# Reshaping a nanobody against a DUF1844 protein

The target is a bacterial DUF1844 domain-containing protein, and the sequence used may represent just one domain of it.

Target sequence: MEEKLEDKELFKIMFMQLIYTLQNAAVMQLGKVMNPMTNKIEKNLEQAKGTIEMLRMLKAKTAGNLEKQEQEMLDQVVLMLQLNYADEVARDKKNAELKPEVKKEEEKK

The binder is a 121-residue nanobody, numbered sequentially along its chain.

Starting nanobody: DVQLQESGGGSVQAGGSLTLSCTASGLDVGFFNIGWYRQAPGKERELIATITGRGMPGYKDSVQGRFIITRDNTGDNTKSTVTLQMNRLKPEDTAVYYCNTWSLRTFEQTWGQGTRVTVSS

A model of the two together, with the target as the first chain:
């Protein structure tokens, strides 16, 4: 009885830590924070998309099996990362349109 | 910590408009995602609109085309004012509306106190 209750709380913490770990990776890949190993901004939208897809997969495979707090966290993380991904894609597309013959990214605009 | 101030709630007849405001203050708050949630009586709190630090908006389908979220950050990114313009309001929009900030880097969330919106037939 008590071990099952302890496992329930432990697994909730571990699940939320897994989501935080994936969110941190995606945020770094979106270029929002420095990579602490290199002290550089290392934007990689292909990798960010892959990380966000893993979070979407977790949402699908855990559907109907999460506590409310877990479900709300995962839903919010997926939504926020998808929106930030779309924002970065739109920024890159706008920069490419400003210089159609030279594919230079003007990320500050 | 982030400090929030919400305003703009009130009563309006169906078809009317209201504008909600959320001022967020704190270190790096200009980079946070900021959103509006609402909770109708007896219902779960639901996200209805969100906006990135750079200003990309996202909407729940039920408010798409009627609500407009916009954002103005100070140049040092320590203050952000987020506005939710609510048009063509329906009785179903009656709820307490909450502002929320979410740090993508630290996972910290801050909730506002809520502002009541009542839409009468």
């Amino acid at each position: 009885m008590e071990e099952k209750l302890e496992d329930k709380e432990l697994f909730k913490i571990m699940f939320m830590q897994l989501i935080y770990t994936l969110q941190n990776a995606a945020v770094m890949q979106l270029g929002k924070v420095m990579n602490p190993m290199t002290n550089k901004i290392e934007k990689n939208l292909e990798q960010a998309k892959g990380t966000i897809e893993m979070l979407r997969m977790l949402k699908a495979k855990t559907a109907g099996n999460l506590e409310k707090q877990e479900q709300e966290m995962l839903d919010q993380v997926v939504l926020m990362l998808q929106l930030n991904y779309a924002d970065e894609v739109a920024r890159d597309k706008k920069n490419a349109e400003l210089k159609p013959e030279v594919k230079k990214e003007e990320e500050k605009k | 910590d982030v400090q929030l101030q919400e305003s703009g709630g009130g009563s309006v007849q169906a078809g009317g408009s209201l504008t909600l405001s959320c001022t967020a203050s704190g270190l790096d708050v200009g980079f946070f995602n900021i959103g509006w949630y609402r909770q109708a009586p007896g219902k779960e709190r639901e996200l209805i609109a969100t906006i990135t630090g750079r200003g990309m908006p996202g909407y729940k389908d039920s408010v798409q085309g009627r609500f407009i979220i916009t954002r103005d950050n100070t140049g040092d990114n320590t203050k952000s004012t987020v506005t939710l313009q609510m048009n063509r309001l329906k009785p179903e929009d009656t709820a307490v509306y909450y502002c929320n900030t979410w740090s993508l880097r630290t996972f910290e969330q801050t909730w506002g106190q809520g502002t009541r919106v009542t839409v009468s037939s």

The site is mostly helical. One stretch of the target runs from Gln76 through Leu79, Met80, Leu83 and Asn84 to Asp87 and Ala90; another supplies Gln23, Asn24 and Val27, followed by the loop residues Lys32 and Val33.

All structures and binding outcomes here are computed predictions, not measurements. Each mutant is built on and compared with the parent sequence, the best design up to that point. Swapped residues always belong to the nanobody.

## Thr50 to Trp

Thr50, in CDR2, only grazes the target's Leu83. With Trp here, predicted binding is lower, and the parent stays. The mutant has no reliable pose; the large indole may not fit so close to the helix.

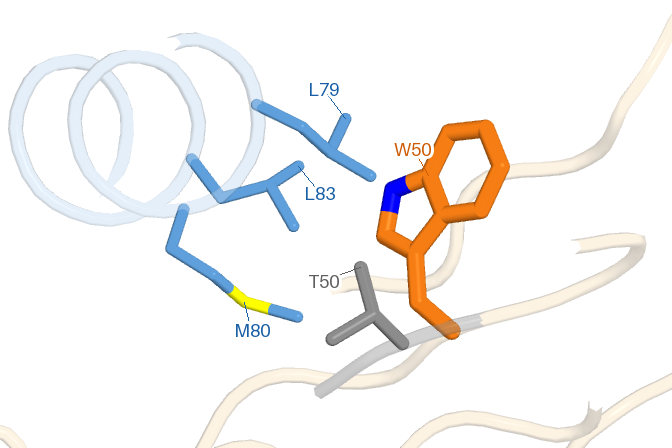
Thr50 to Trp near Leu79, Met80 and Leu83, with the old side chain gray, the new one orange and target residues blue. The close-ups each come from a single predicted structure, whose polar contacts are dashed; the discussion ignores those that don't recur across predictions.

## Arg54 to Gly and Gln109 to Ser

Arg54, in CDR2, forms salt bridges with target Asp87 and Glu88 but lies near the positive Lys32 and Arg91. Gln109, in CDR3, brushes target Gln76. By the model's reckoning, this mutant is a weaker binder than the parent and is dropped. No dependable pose emerges, and neither swap can be blamed alone.

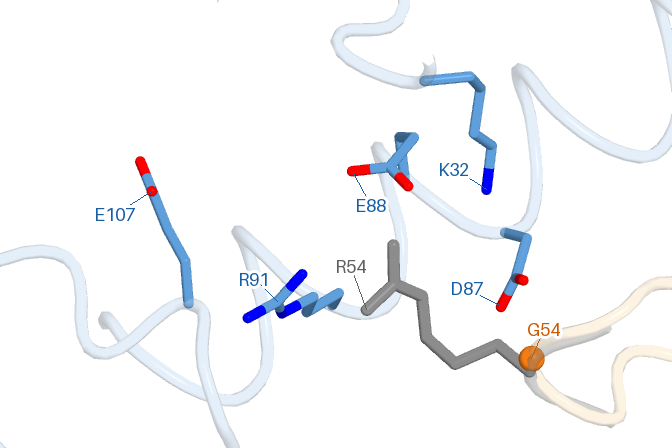
Arg54 to Gly, laid onto the parent's pose, near target Lys32, Asp87, Glu88 and Arg91.

## Trp102 to Phe and Leu104 to Met

In CDR3, Trp102 rests against target Gln76 and Val77. Leu104 touches target Val27 and Met80, and its backbone hydrogen-bonds to Gln23. The nanobody bearing both swaps is predicted to outperform the parent and replaces it.

Phe102 now meets Gln76 and Met80, while Met104 reaches Met80 and Asn84, giving up the backbone bond. A smaller ring and a flexible, unbranched chain may together fit better around Met80.

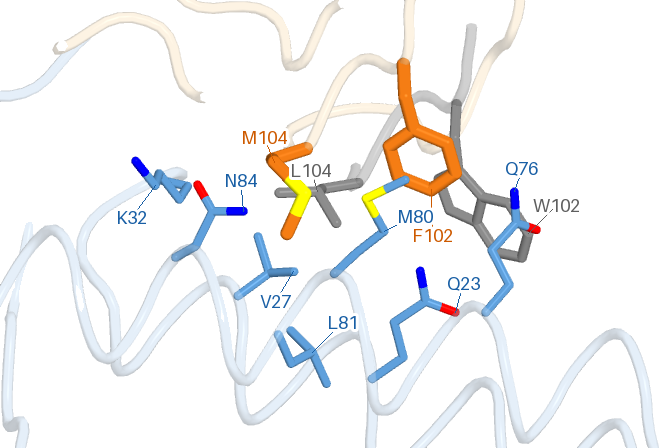
Trp102 to Phe and Leu104 to Met, with target Val27, Gln76, Met80 and Asn84.

## Met56 to Arg

Met56, in CDR2, lies against target Leu83 and Asp87. For this swap, computed binding is much lower, so the parent stands. The model finds no convincing pose. Although Arg could pair with Asp87, its charged tip probably makes a poor cover for the nonpolar surface around Leu83.

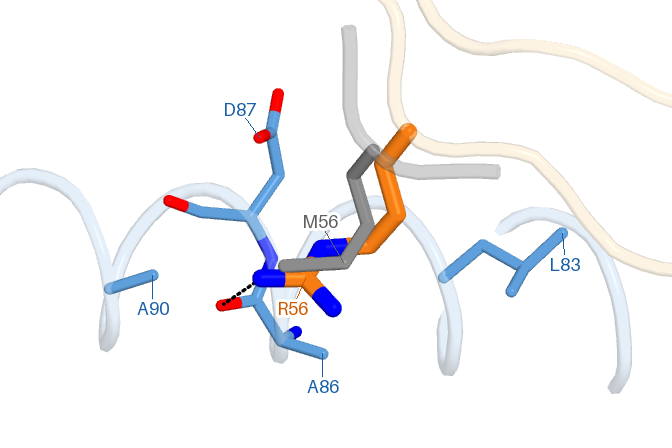
Met56 to Arg beside target Leu83, Ala86, Asp87 and Ala90.

## Arg54 to Gln and Phe107 to Gln

Arg54 still bridges to target Asp87 and Glu88, and Phe107, in CDR3, contacts target Tyr20, Gln23, Asn24 and Val27. The model rates this mutant a far weaker binder than the parent, and it is set aside. Its pose is uncertain. Charge pairing and aromatic packing are removed together, so their costs cannot be separated.

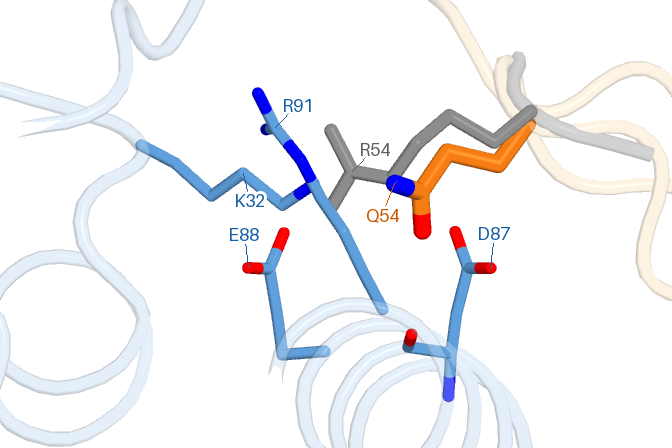
Arg54 to Gln, overlaid on the parent's pose, with target Lys32, Asp87, Glu88 and Arg91.

## Asp28 to Asn and Phe102 to Leu

Asp28, in CDR1, has no lasting contact with the target, whereas Phe102 touches its Gln76 and Met80. The mutant falls far short of the parent in predicted binding and is discarded. No firm pose results. Losing the ring at the interface is the likelier cause, though the Asp28 swap may contribute.

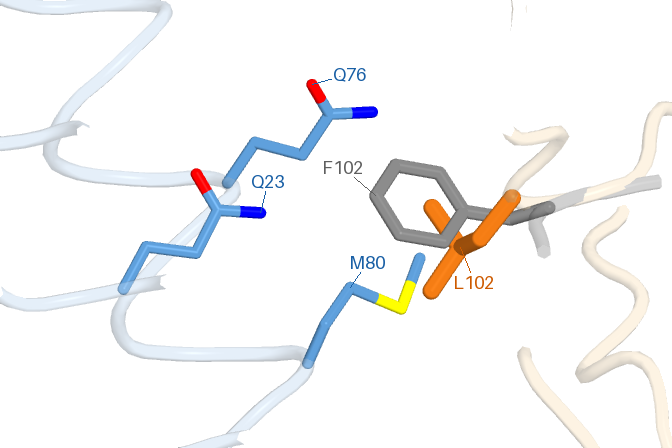
Phe102 to Leu, placed on the parent's pose, near target Gln23, Gln76 and Met80.

## Met56 to Phe

Met56 contacts target Leu83 and Asp87. With Phe in its place, predicted binding is much higher, and the mutant becomes the parent sequence.

The ring keeps those contacts and adds Ala86 and Ala90. Alanines leave a shallow, nonpolar patch on a helix, which a flat ring can plausibly cover better than a slender methionine. Elsewhere, the nanobody's Phe107 trades target Tyr20 for Val77.

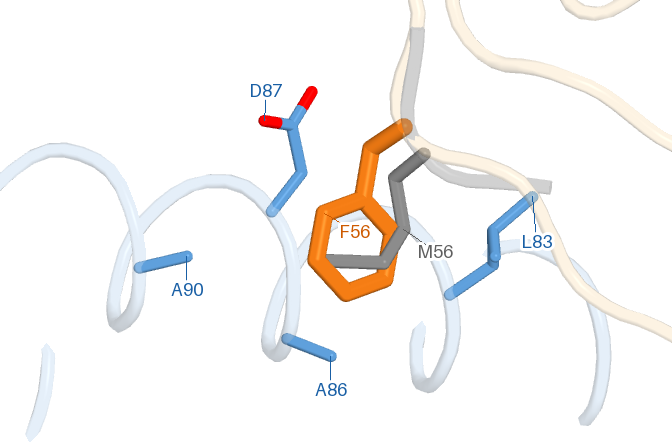
Met56 to Phe against target Leu83, Ala86, Asp87 and Ala90.

## Gly30 to Ser, Thr52 to Ser, Arg54 to Gly and Phe107 to Gln

Gly30, in CDR1, makes no steady contact. Thr52, in CDR2, touches target Leu83 and hydrogen-bonds to Asp87; Arg54 sits amid the target's mixed charges; and Phe107 meets target Gln23, Val27 and Val77. By the model's reckoning, the mutant binds more strongly than the parent, and all four swaps carry forward.

Ser30 stays out of contact, and Ser52 keeps both partners. Gly54 bonds to Asp87 through its backbone, with no charge to oppose Lys32 and Arg91. Gln107 touches Gln23 and hydrogen-bonds to Asn24. The nanobody's Phe31 also gains target Lys32, and its Thr50 moves from Leu83 to Leu79. No single swap can take the credit. Gly54 and Gln107 each appeared in a losing mutant earlier, so their value may depend on the residues around them.

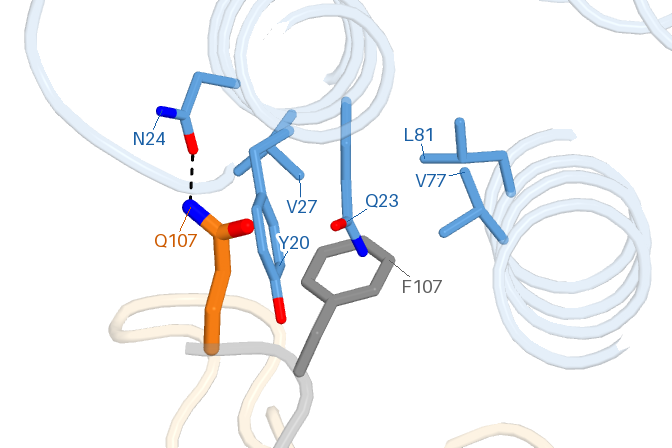
Phe107 to Gln among target Tyr20, Gln23, Asn24, Val27 and Val77.

## Asn33 to Asp, Phe56 to Arg, Met104 to Leu and Gln107 to Leu

Asn33, in CDR1, rests on target Met80 and hydrogen-bonds to Asn84. Phe56 covers the target's alanine patch, Met104 touches its Asn84, and Gln107 bonds to its Asn24. This mutant is predicted to underperform the parent badly and is not kept. It lacks a trustworthy pose, perhaps because several parts of the interface are disturbed at once.

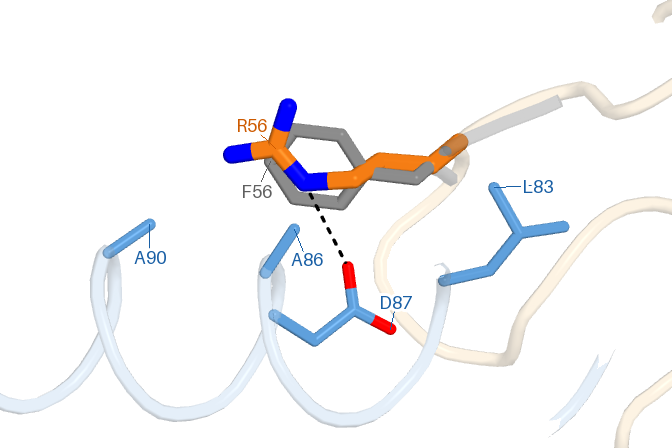
Phe56 to Arg beside target Leu83, Ala86, Asp87 and Ala90.

## Asn33 to Gln and Met104 to Leu

Both original residues meet target Asn84, Asn33 by a hydrogen bond and Met104 by packing. For this pair, modelled binding is much lower, and the parent remains. The mutant settles into no clear pose. The swaps are chemically mild, which suggests that the geometry around Asn84 is exacting.

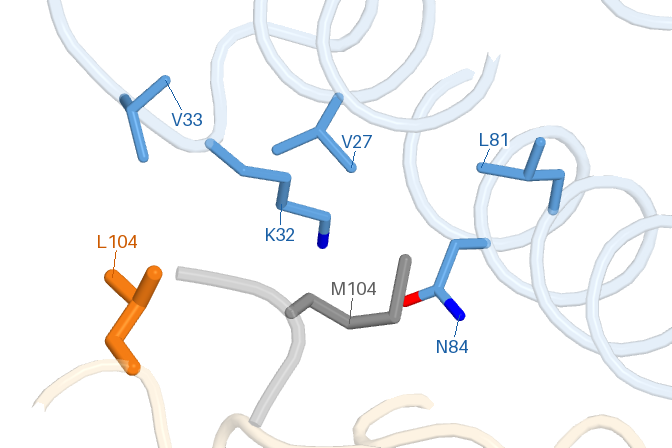
Met104 to Leu, laid onto the parent's pose, near target Lys32, Val33, Leu81 and Asn84.

## Asn33 to Gln

Here only Asn33, the partner of target Met80 and Asn84, changes. The model makes this mutant a far weaker binder than the parent, and it is rejected. Again no pose is secure, so this swap alone could account for the previous loss. Gln keeps the amide but adds a methylene, probably pushing it out of register with Asn84.

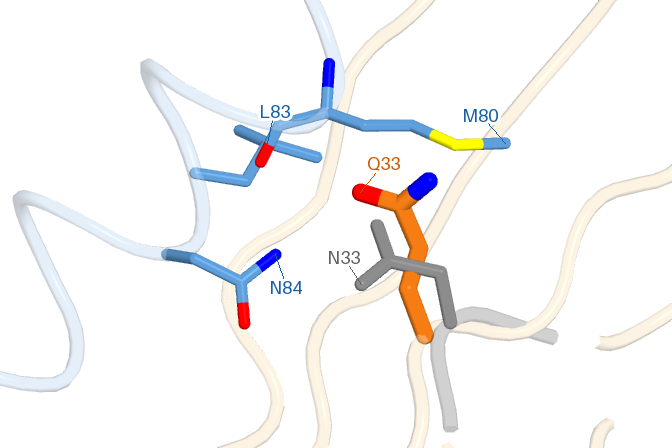
Asn33 to Gln, overlaid on the parent's pose, with target Met80, Leu83 and Asn84.

## Gly53 to Arg

Gly53, in CDR2, lightly touches target Asp87. The nanobody bearing Arg is predicted to underperform the parent, which is retained.

Arg53 bonds to Asp87 through its backbone but brings positive charge near the target's Arg91. The nanobody's Phe31, Asn33 and Gln107 lose their packing on Lys32, Met80 and Gln23, respectively. Repulsion or added bulk may be nudging it out of place.

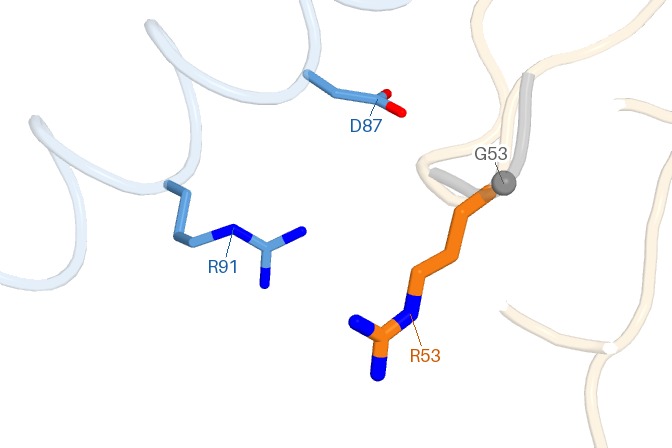
Gly53 to Arg near target Asp87 and Arg91.

## Asn33 to Leu, Thr50 to Phe, Gly54 to Arg and Gly58 to Phe

Asn33 bonds to target Asn84, Thr50 touches Leu79, and the Gly54 backbone bonds to Asp87. Gly58, in CDR2, skims target Leu79 and Leu83. With these swaps, predicted binding drops sharply, and the parent stays.

New packing is plentiful: Leu33 on Met80 and Leu83, Phe50 on Met80, Arg54 on Asp87 and Ala90, and Phe58 on Leu79. However, the hydrogen bonds to target Asn84 and Asn24 disappear. Extra nonpolar contact apparently does not make up for them, though no individual swap is isolated.

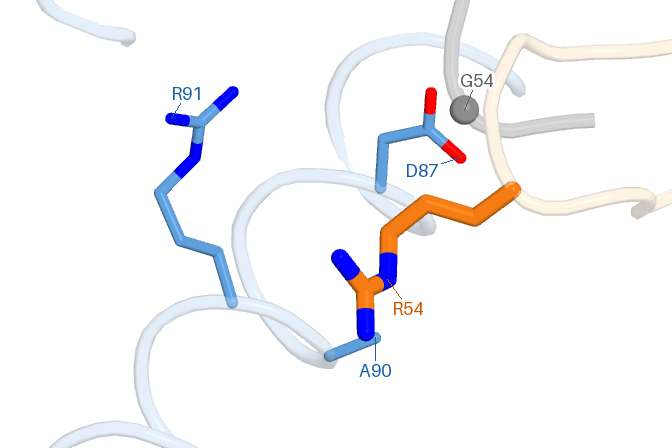
Gly54 to Arg beside target Asp87, Ala90 and Arg91.

## Asn33 to Asp, Ser52 to Val, Arg105 to Trp and Gln107 to Ser

Asn33, Ser52 and Gln107 hydrogen-bond to target Asn84, Asp87 and Asn24, respectively, while Arg105, in CDR3, leans on target Val33. The model judges this mutant a much weaker binder than the parent, and it goes no further. It has no credible pose. Asp lacks the amide donor, Val lacks the hydroxyl and Ser has less reach, so any of these polar links may fail.

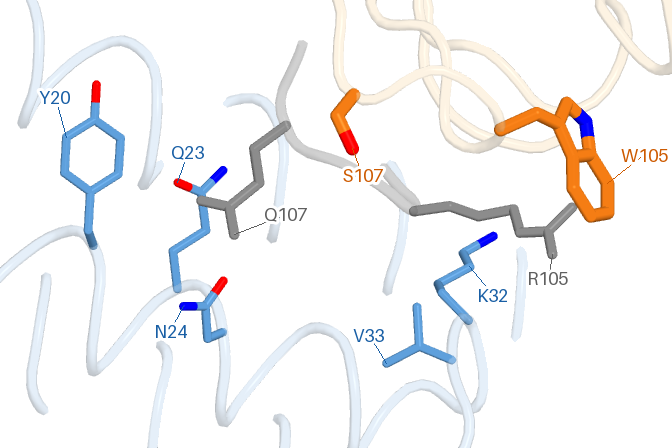
Gln107 to Ser and Arg105 to Trp, placed on the parent's pose, with target Gln23, Asn24, Lys32 and Val33.

## Asn33 to Gln and Gly54 to Gln

Asn33 holds target Asn84, and the Gly54 backbone holds Asp87. The mutant trails the parent by a wide margin in computed binding and is dropped. The pose shifts, neither glutamine keeps a steady contact, and the nanobody's Gln107 lets go of target Gln23 and Asn24. Since Asn33 to Gln is costly alone, this says little about position 54.

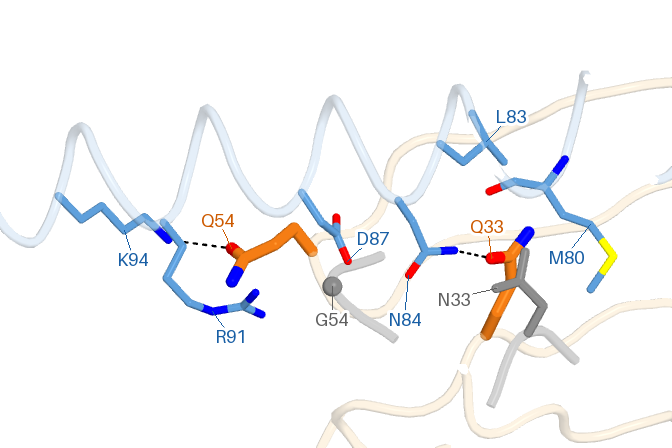
Asn33 to Gln and Gly54 to Gln, with target Met80, Asn84, Asp87 and Arg91.

## Gly58 to Ile

Gly58 makes only glancing contact with target Leu79 and Leu83. For this swap, predicted binding is much lower, and the parent is unchanged. No pose is well supported. Ile looks a natural partner for leucines, but its branched side chain may crowd them or disturb a backbone shape that glycine allows.

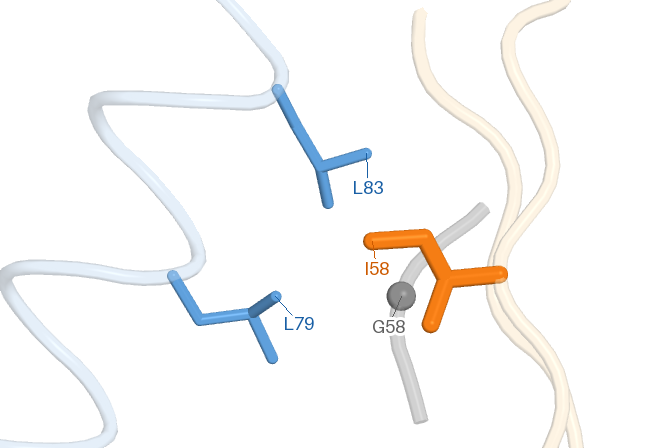
Gly58 to Ile next to target Leu79 and Leu83.

## Ser52 to Glu

Ser52 touches target Leu83 and hydrogen-bonds to Asp87. By the model's reckoning, the Glu mutant binds far more weakly than the parent, so it is discarded. The nanobody adopts a different pose, with Glu52 against target Met34. In the original pose, a longer, negative side chain would face Asp87, which probably repels it.

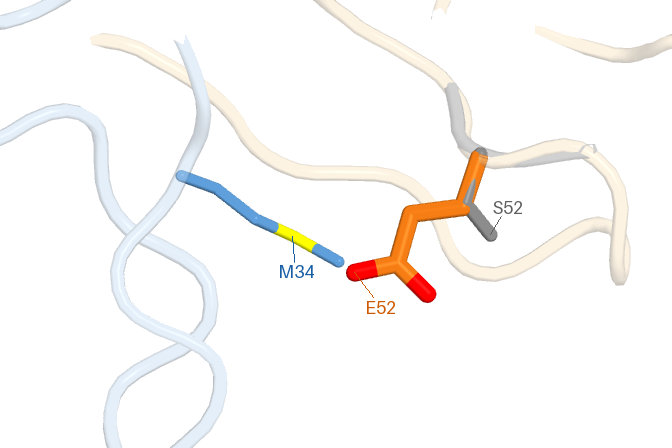
Ser52 to Glu near target Met34, with the parent nanobody laid onto the new pose.

## Phe56 to Arg and Met104 to Leu

Phe56 spans target Leu83, Ala86, Asp87 and Ala90, and Met104 touches Asn84. The nanobody bearing both swaps is predicted to underperform the parent, which stays.

Arg56 keeps Leu83 and Ala86 and forms a salt bridge with Asp87, but loses Ala90. Leu104 touches target Lys32 and Asn84. The salt bridge seems a poor exchange for the ring, consistent with the earlier single swaps at position 56, although Leu104 may share the blame.

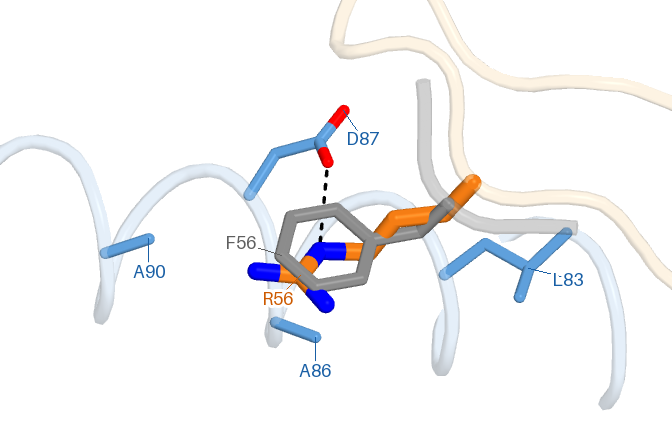
Phe56 to Arg against target Leu83, Ala86, Asp87 and Ala90.

## The final design

The best design carries Gly30 to Ser, Thr52 to Ser, Arg54 to Gly, Met56 to Phe, Trp102 to Phe, Leu104 to Met and Phe107 to Gln. It is predicted to bind far better than the starting nanobody, with moderate confidence in the modelled interface.

Final sequence: DVQLQESGGGSVQAGGSLTLSCTASGLDVSFFNIGWYRQAPGKERELIATISGGGFPGYKDSVQGRFIITRDNTGDNTKSTVTLQMNRLKPEDTAVYYCNTFSMRTQEQTWGQGTRVTVSS

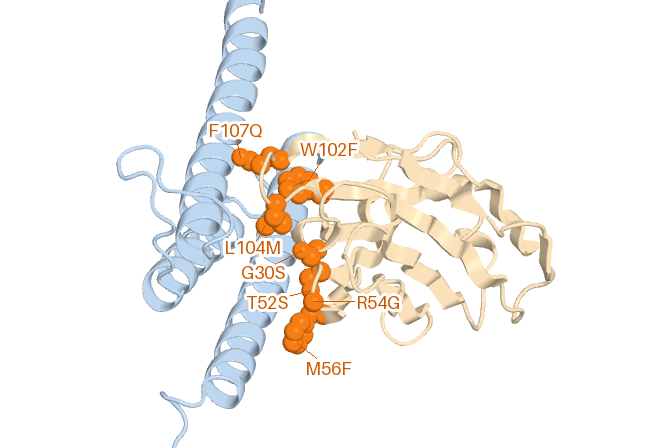
The whole final complex, with the target pale blue, the nanobody pale orange and side chains that differ from the start as orange spheres.

## What this target wants from a binder

The predictions favor an aromatic ring at binder position 56, covering target Leu83, Ala86 and Ala90, and Asn at position 33, matched to target Met80 and Asn84. These preferences have the clearest support from single swaps.

Facing target Asp87, they favor small, uncharged hydrogen-bond donors: a hydroxyl at position 52 and the backbone of Gly54. In CDR3, they favor Phe102 on target Met80, Met104 on Asn84 and Gln107 bonded to Asn24, though each arrived alongside other swaps. The nanobody's Tyr37, bonded to target Gln76, and Arg105, resting on Val33, persist from the start.

The predictions argue against Glu at binder position 52, Arg at 53 or 56, even a slightly longer amide at 33, and bulk such as Trp at 50 or Ile at 58. Overall, they favor close coverage of the helix's nonpolar patch with the neighboring hydrogen bonds left intact.